The target is a bacterial DUF2249 domain-containing protein: MSEIKKEPIEVPGATVPFFTYKIGETQYYEFDTSKCGPPEPMVNAMAGLKLIDGPDKKLVMINHKKPMGLLAKIEENYQIEEEALPDGRVKLVFGYKPGASEQAKLDDSHCEG

The starting antibody Fv, numbered sequentially along each chain, is: VH: QVQLVQSGAEVKKPGSSVKVSCKASGGTSRKYVDSWVRQAPGQGLEWMGWIYTTVDVTNYAQKFQGRVIITADESSNTAYMELNSLKSEDTAVYYCAKTVLPPAKPGEEPPNNIIDIWGQGTMVTVSS VL: DIVLTQTPLSLPVSLGDQASISCRSSQSLEDGLGNSWLHWYLQKPGQSPKLLIYKASELESGVPDRFSGSGSGTDFTLKISRVEAEDLGVYFCSQGSYNDGITFGAGTKLELK

Backbone model:
């Protein structure tokens, strides 16, 4: 498991490096904002969530604490697993919800008129 | 050097809407978050929300959720804040501000200067 | 929401005095690396706010060294070692470490006796 090779990937609008790797049939995209202050955790999470277009893709976020603002914004639209890391950081894994994740992208559309 | 110029003062009736513009000049390649902050007469500063147009993300303060719409037009370098269903307590000076985002790579030297650029403010008066 | 409480709300001084302003946060503003995401602004009469100190203790470029910031977690202090006329105005503390939003303190007016 320590043998998984993480490859760099360019993510539009990201302010931290992203990496991608595959485990079984699932493609993972990972970033770490644990050294960042606002608004970078939300900005990078939202940029990464645009990559999650099906059940075969997951986003991994590592942060210094639970990102309550982000979770309040998206928790109804994605499957979210949370894990406390031994060093006190948190790890969140966002998964696709058919219909709900697609609705989140439509609901993020600006409706100004 | 980036400068922010806002649209002029407005007088509005309760129940109406206002849309304030904020035009940036003297551009840079640095990444910015466009924030809107208001200040009622004799009062403190109140953050309304921000937009990061690169990923089309907005974040609104809970108090304004559902009443405020923040947008940006990158072709004209102009950000906008629209506040709907105006009340007398919305009388305030409205500021746009740009906040520099930190470096993209962890472990690189921190920026020696944080750029925090404010517009001149737009007075919006709501009275019947 | 995070609440920032500033004391005092008004600080009458004579030129040359030392001044001290407190800001207390309802929640910790530390990230996992020991940074405190608490900032200080000065708003002079008729002007927009101007950043003085970021991340609790870092002076913005061009800010005189008579200004200093200290504190961590929830309790923060701005000090002016010798007040000059150009220092008069309203000082605001600000945070952006929680909920990816921004909060301001109510302000402290530094004014002549």
């Amino acid at each position: 498991m320590s043998e998984i090779k993480k490859e760099p990937i360019e993510v539009p609008g990201a302010t931290v490096p992203f990496f991608t790797y595959k485990i079984g049939e699932t493609q993972y995209y990972e970033f770490d904002t644990s050294k960042c202050g606002p608004p970078e955790p939300m900005v990078n999470a939202m940029a990464g969530l645009k990559l999650i277009d099906g059940p075969d893709k997951k986003l991994v976020m590592i942060n210094h604490k639970k990102p309550m603002g982000l979770l309040a914004k998206i928790e109804e639209n994605y499957q979210i697993e949370e894990e406390a890391l031994p060093d006190g950081r948190v790890k969140l894994v966002f998964g696709y919800k058919p219909g709900a994740s697609e609705q989140a992208k439509l609901d993020d559309s600006h409706c100004e008129g | 050097q980036v400068q922010l110029v806002q649209s002029g003062a407005e007088v509005k009736k309760p129940g109406s809407s206002v849309k304030v513009s904020c035009k940036a000049s003297g551009g840079t390649s640095r990444k910015y978050v466009d924030s809107w902050v208001r200040q009622a007469p004799g009062q403190g500063l109140e953050w309304m929300g921000w937009i990061y147009t690169t990923v089309d993300v907005t974040n609104y303060a809970q108090k304004f959720q559902g009443r405020v719409i923040i947008t940006a037009d990158e072709s004209s370098n102009t950000a906008y804040m629209e506040l709907n269903s105006l009340k007398s307590e919305d009388t305030a000076v409205y500021y746009c501000a740009k906040t520099v985002l930190p470096p993209a790579k962890p472990g690189e030297e921190p920026p020696n200067n944080i750029i925090d650029i404010w517009g001149q403010g737009t007075m919006v008066t709501v009275s019947s | 929401d995070i609440v920032l409480t500033q004391t005092p709300l008004s600080l009458p001084v004579s030129l040359g005095d030392q001044a001290s302003i407190s800001c207390r946060s309802s929640q910790s503003l530390e990230d996992g690396l020991g940074n405190s995401w608490l900032h200080w602004y000065l708003q002079k009469p008729g002007q927009s706010p101007k950043l003085l100190i970021y991340k609790a203790s870092e002076l913005e470029s061009g800010v005189p060294d008579r200004f200093s910031g200290s504190g961590s977690g929830t309790d923060f202090t701005l000090k002016i070692s010798r007040v000059e006329a150009e220092d008069l105005g309203v000082y605001f503390c600000s945070q952006g470490s929680y909920n990816d939003g921004i909060t301001f303190g109510a302000g402290t007016k530094l004014e002549l006796k």

All structures and binding outcomes described here are computed predictions, and none comes from an assay.

The first round combines heavy Leu101Met, heavy Pro102Asn and light Asn99Thr, and predicted affinity decreases. In the starting CDR-H3, Leu101 rests against target Thr15 and Pro39, and Pro102 against target Glu40, while light Asn99 in CDR-L3 hydrogen-bonds to the backbone of target Gly69. The variant cannot be placed reliably, so the loss cannot be traced to one contact.

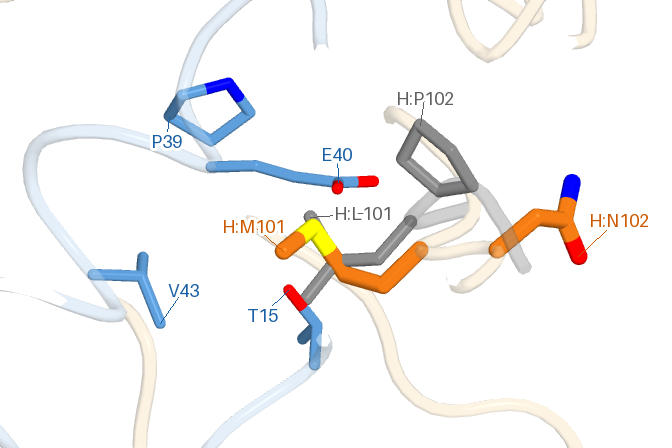
Heavy Leu101Met and Pro102Asn near target Thr15, Pro39 and Glu40, with old side chains gray, new ones orange and target residues blue. Only one of the repeated predictions is pictured each time, with dashes for its possible hydrogen bonds; the text follows the consensus of the predictions, so the two can differ.

With heavy Asn59Pro and light Ser97Thr, predicted affinity is lower than at the start. The original residues only graze target Met42 and Pro38, respectively. Proline may distort the CDR-H2 backbone, but there is no dependable model of the complex to confirm this.

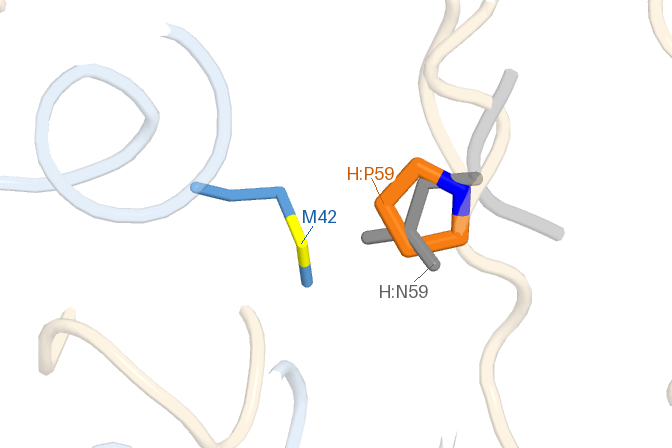
Heavy Asn59Pro beside target Met42.

Round three pairs light Leu33Asn with light Asp100Tyr, and predicted affinity decreases. Leu33 in CDR-L1 originally lies against target Lys35, and Asp100 in CDR-L3 against target Met42. One substitution removes nonpolar surface and the other adds bulk, though where either new side chain settles is uncertain.

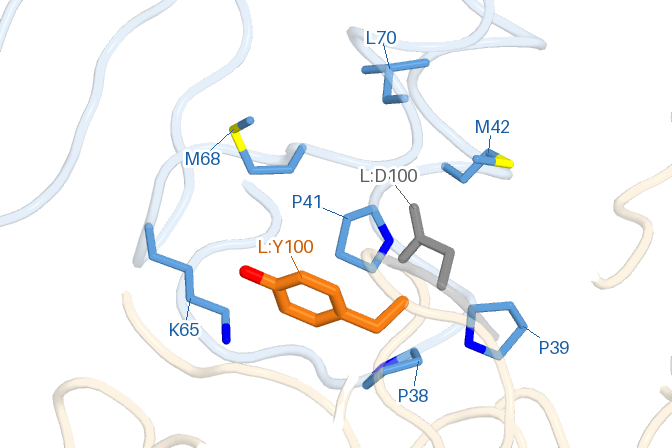
Light Asp100Tyr with target Pro38, Met42 and Leu70.

Heavy Val33Ile, Tyr52Phe, Val55Gly and Val57Arg enter together, and predicted affinity is far lower. Val33 only brushes target Pro39, but the others form a CDR-H2 patch: Tyr52 hydrogen-bonds to the target Gly13 backbone, Val55 meets target Ala47, and Val57 meets target Met46. No clear binding mode emerges. Losing the hydroxyl, removing a side chain and bringing charge to a nonpolar surface could each contribute.

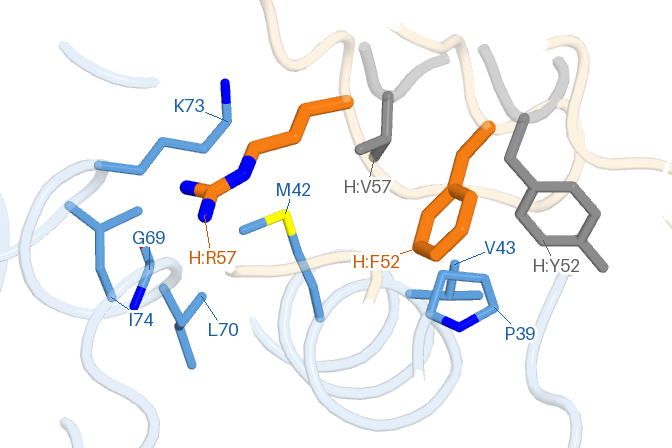
Heavy Tyr52Phe and Val57Arg with target Met42, Val43, Leu70 and Lys73.

Round five makes heavy Leu101Tyr alone, and predicted affinity decreases sharply. The variant's position on the target is unresolved, but the space leucine occupies between target Thr15 and Pro39 probably suits a compact aliphatic group better than a long, rigid phenol.

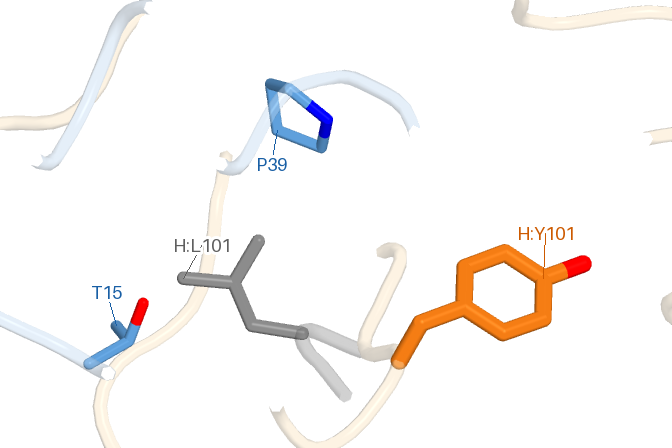
Heavy Leu101Tyr with target Thr15 and Pro39.

For heavy Tyr52Asn with light Gly96Ala, predicted affinity is much lower. Asparagine lacks the reach and ring surface with which tyrosine engages target Gly13 and Val43, while alanine adds a methyl group where glycine skims target Pro38. Either might matter, and the modelled complex is too uncertain to separate them.

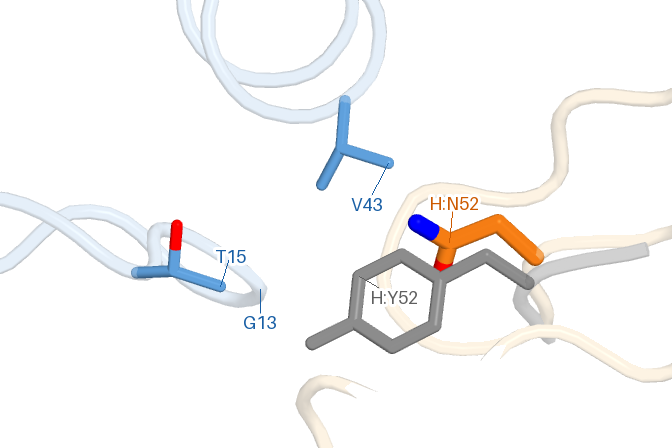
Heavy Tyr52Asn with target Gly13, Thr15 and Val43.

Heavy Tyr52Phe and Asn59Ala follow, and predicted affinity decreases. Phenylalanine keeps the ring but cannot hydrogen-bond to target Gly13, and alanine shortens a side chain near target Met42. The missing hydroxyl is a plausible cause, although it is not tested alone and the new contacts are unknown.

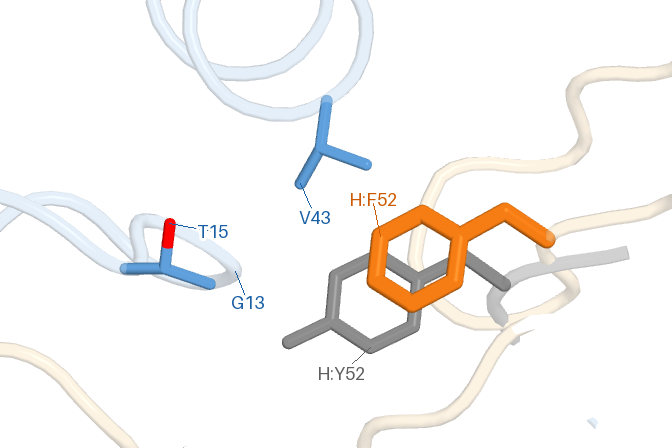
Heavy Tyr52Phe near target Gly13, Thr15 and Val43.

Round eight introduces light Asp31Arg and Tyr98Met, and predicted affinity is lower. Asp31 originally touches target His64, and Tyr98 target Lys65. Arginine may be unwelcome near these basic residues, but the variant has no trustworthy placement. The starting design is still the running best.

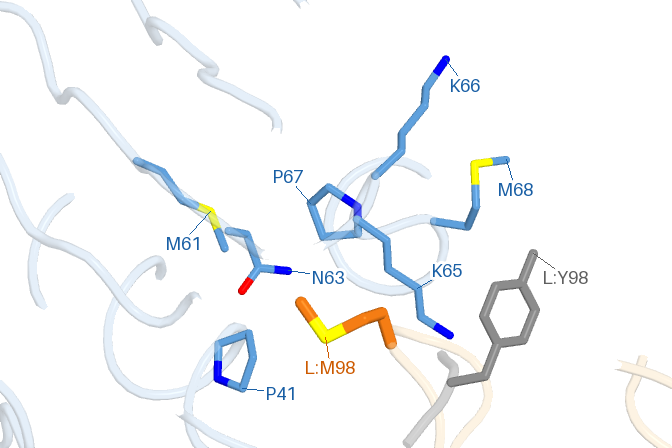
Light Tyr98Met with target Asn63, Lys65 and Pro67.

Round nine makes light Tyr98Asn alone, and predicted affinity increases. The ring that leaned on target Lys65 gives way to a small amide that only grazes target Pro38 and Lys65, and neighbouring light Asn99 gains contact with target Pro67. Less bulk may let CDR-L3 settle more comfortably. This variant becomes the running best.

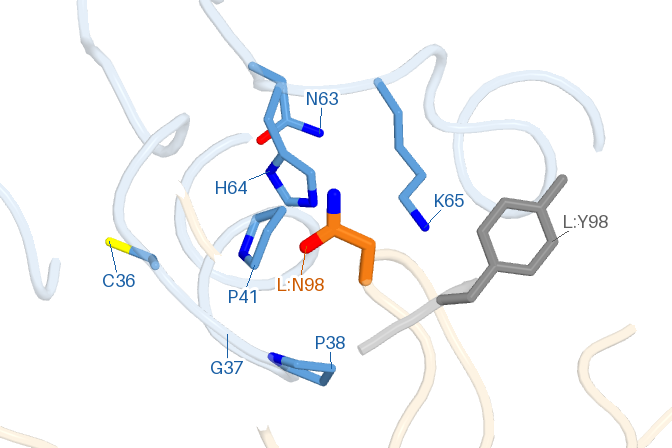
Light Tyr98Asn with target Pro38, His64 and Lys65.

With heavy Val55Ile, light Glu30Asn and light Gly32Ala added, predicted affinity is higher. Isoleucine keeps valine's contacts with target Ala47 and Lys50 and extends to Met46 on the same helix. Light Ala32 packs against target Ser34 and Arg89 and forms a backbone hydrogen bond with the serine. Light Asn30 stays peripheral, and light Asn99 loses target Pro67. Added nonpolar packing may explain the gain, and all three substitutions are kept.

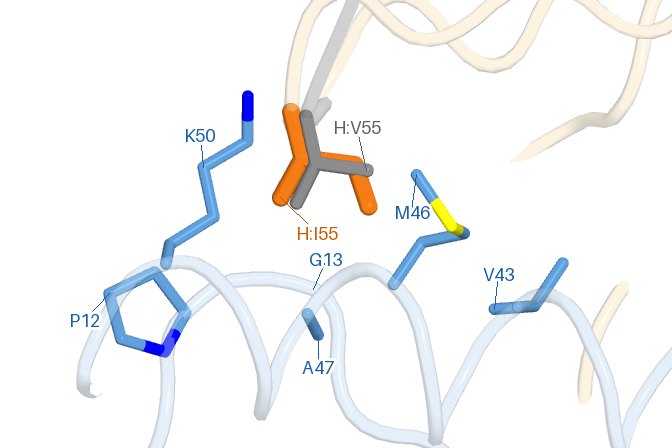
Heavy Val55Ile with target Met46, Ala47 and Lys50.

Round eleven combines heavy Pro102Lys and Pro106Ile with light Asp31Leu and Asn99Asp, and predicted affinity increases. Where light Asn99 simply touched target Gly69, aspartate hydrogen-bonds to the backbone of target Met68, Gly69 and Leu70. These residues begin a helix, where exposed amide NH groups suit a carboxylate.

Heavy Ile106 reaches target Pro8, Pro17 and Phe19, well beyond proline's glancing contact, and heavy Glu109 gains a salt bridge to target Lys35. Heavy Lys102 gives up most of proline's packing, light Ala32 loses target Ser34, and light Leu31 stays on target His64. The credit cannot be divided, and all four substitutions pass into the running best.

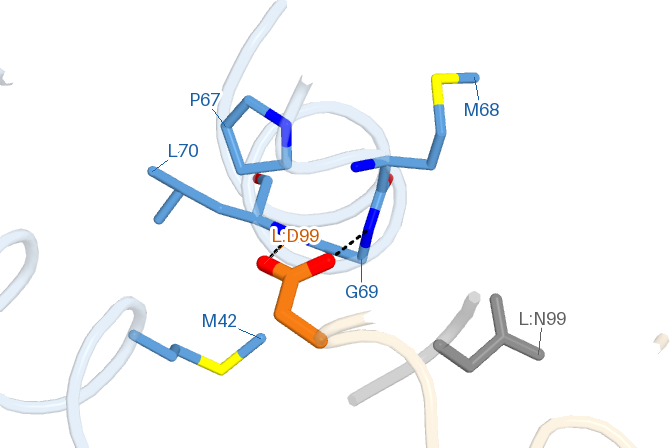
Light Asn99Asp with target Pro67, Met68, Gly69 and Leu70.

When heavy Tyr52Phe, heavy Asn59Leu and light Leu31Pro are made together, predicted affinity decreases steeply. Phe52 lies against target Pro39, Met42 and Val43, without tyrosine's hydrogen bond to target Gly13. Leu59 loses asparagine's contact with target Met42, while Pro31 remains on target His64. New hydrogen bonds from light Ser97 to target His64 and Lys65 apparently fail to compensate. The tyrosine hydroxyl may help hold its ring in position.

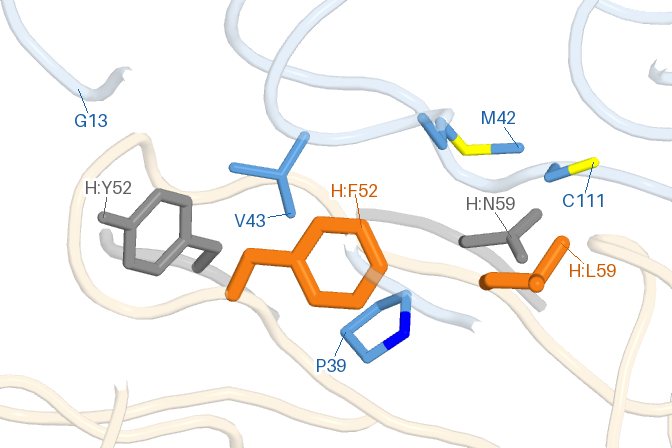
Heavy Tyr52Phe and Asn59Leu with target Gly13, Pro39, Met42 and Val43.

Heavy Leu101Asp is tried alone, and predicted affinity is far lower. Leucine in the running best contacts target Thr15, Pro39 and Val43, whereas aspartate finds no lasting partner. The binder shifts, and heavy Ala104 and Ile106 also lose contacts. A carboxylate is costly to strip of water, and this largely nonpolar patch probably offers little in return.

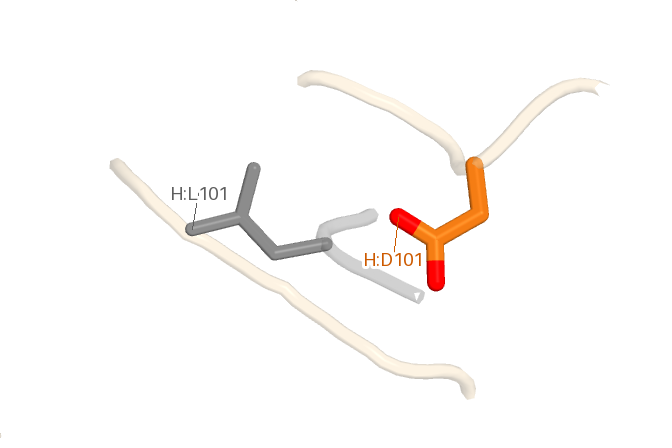
Heavy Leu101Asp, with no target residue near enough to be drawn.

Round fourteen makes heavy Val57Leu, and predicted affinity is essentially unchanged. Leucine retains the contact with target Met46 and adds target Val43, suggesting that there is room for a larger aliphatic group but little to gain from it. The running best keeps valine.

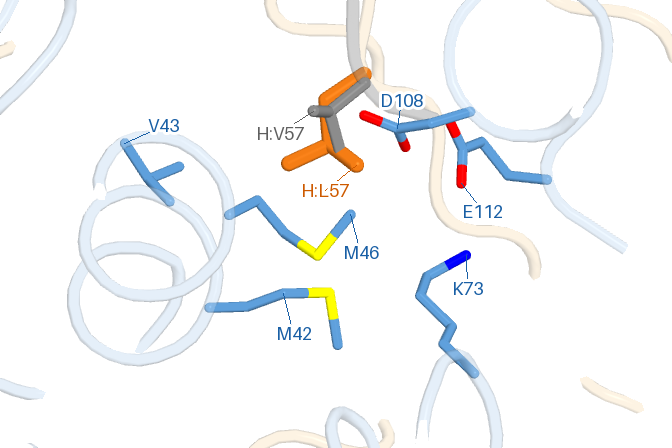
Heavy Val57Leu with target Met42, Val43, Met46 and Lys73.

With heavy Val33Leu and Thr58Ala, predicted affinity decreases. Ala58 preserves the hydrogen bond to target Lys73, which uses the binder's backbone. Leu33 touches target Pro38 as well as Pro39, but the binder moves, and heavy Trp50 trades target Pro39, Met42 and Val43 for Pro38. That displacement may outweigh the added packing, though either substitution could cause it.

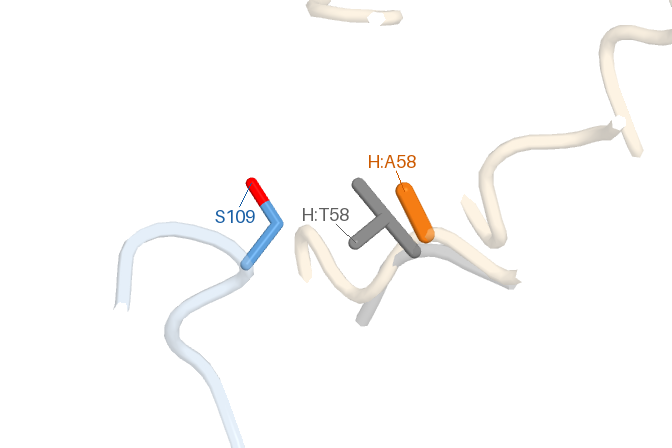
Heavy Thr58Ala with target Ser109.

Round sixteen pairs heavy Thr53Ser with light Leu31Thr, and predicted affinity is higher. Heavy position 53 has no persistent target contact before or after, and light Thr31 gives up leucine's contact with target His64, so local contacts do not explain the gain. The effect may be indirect: the binder shifts, heavy Leu101 reaches target Glu40, and heavy Lys102 hydrogen-bonds to the target Thr15 backbone in place of heavy Ala104. Heavy Ile55 and Ile106 lose some packing. Both substitutions are kept.

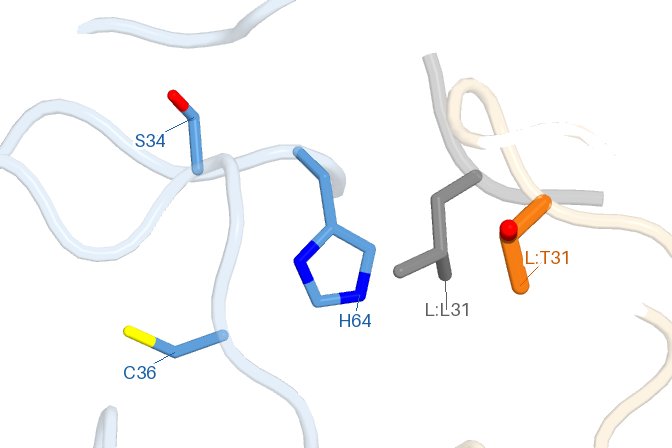
Light Leu31Thr with target Ser34, Cys36 and His64.

Heavy Lys31Tyr and Asn112Asp are combined with light Ser97Asp and Asp99Asn, and predicted affinity decreases greatly. Neither new heavy residue holds a target contact, while light Asp97 forms a salt bridge with target Lys65. Light Asn99 bonds to the backbone of target Lys66 and Gly69 but lacks aspartate's side-chain bonds to the helix. The binder shifts, and heavy Leu101 leaves target Pro39, Glu40 and Val43. These losses probably outweigh the salt bridge, and the running best stands.

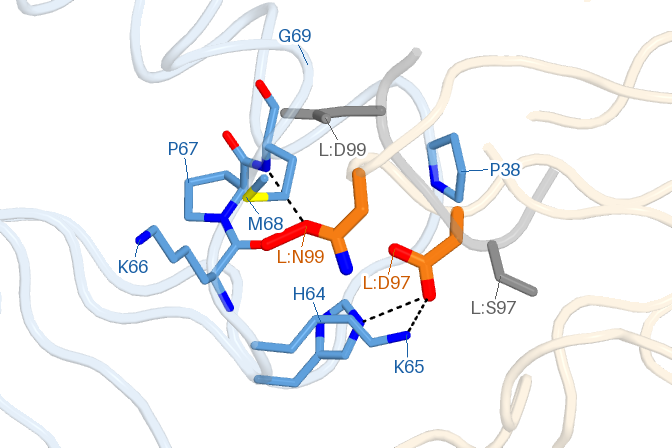
Light Asp99Asn and Ser97Asp with target Lys65, Lys66 and Gly69.

The best design overall comes from round sixteen, with a confidently modelled interface and far higher predicted affinity than the start. It carries heavy Thr53Ser, Val55Ile, Pro102Lys and Pro106Ile, and light Glu30Asn, Asp31Thr, Gly32Ala, Tyr98Asn and Asn99Asp.

Its sequence is: VH: QVQLVQSGAEVKKPGSSVKVSCKASGGTSRKYVDSWVRQAPGQGLEWMGWIYSTIDVTNYAQKFQGRVIITADESSNTAYMELNSLKSEDTAVYYCAKTVLKPAKIGEEPPNNIIDIWGQGTMVTVSS VL: DIVLTQTPLSLPVSLGDQASISCRSSQSLNTALGNSWLHWYLQKPGQSPKLLIYKASELESGVPDRFSGSGSGTDFTLKISRVEAEDLGVYFCSQGSNDDGITFGAGTKLELK

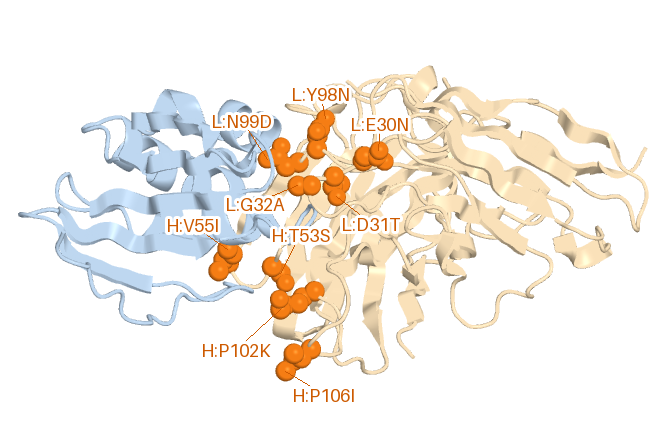
The final complex, with the target pale blue, the binder pale orange and side chains that differ from the start as orange spheres.

The predictions favor a binder that covers target Pro39 and the adjoining helix face, from Met42 to Ala47, with nonpolar heavy-chain residues. This means leucine at 101, tryptophan at 50, aliphatic groups at 55 and 57, and a tyrosine at 52 whose hydroxyl reaches target Gly13. The case for heavy Leu101 is the most direct, since heavy Tyr52 is only ever replaced alongside other residues and heavy Trp50 is never varied. Heavy Pro111 and Asn113 add backbone hydrogen bonds to target Gly37 and Pro38, which light Trp37 also covers.

Around this core, the predictions favor well-placed polar groups. A small amide at light 98, beneficial on its own, ends up hydrogen-bonded to target Lys65. A carboxylate at light 99 caps the target helix at Gly69 and Leu70, and a lysine at heavy 102 pairs with target Glu40, though neither is tested alone. The predictions disfavor tyrosine or aspartate at heavy 101, along with combinations that remove heavy Tyr52 or light Asp99 or pull heavy Trp50 or Leu101 off the nonpolar patch, even when new contacts form elsewhere.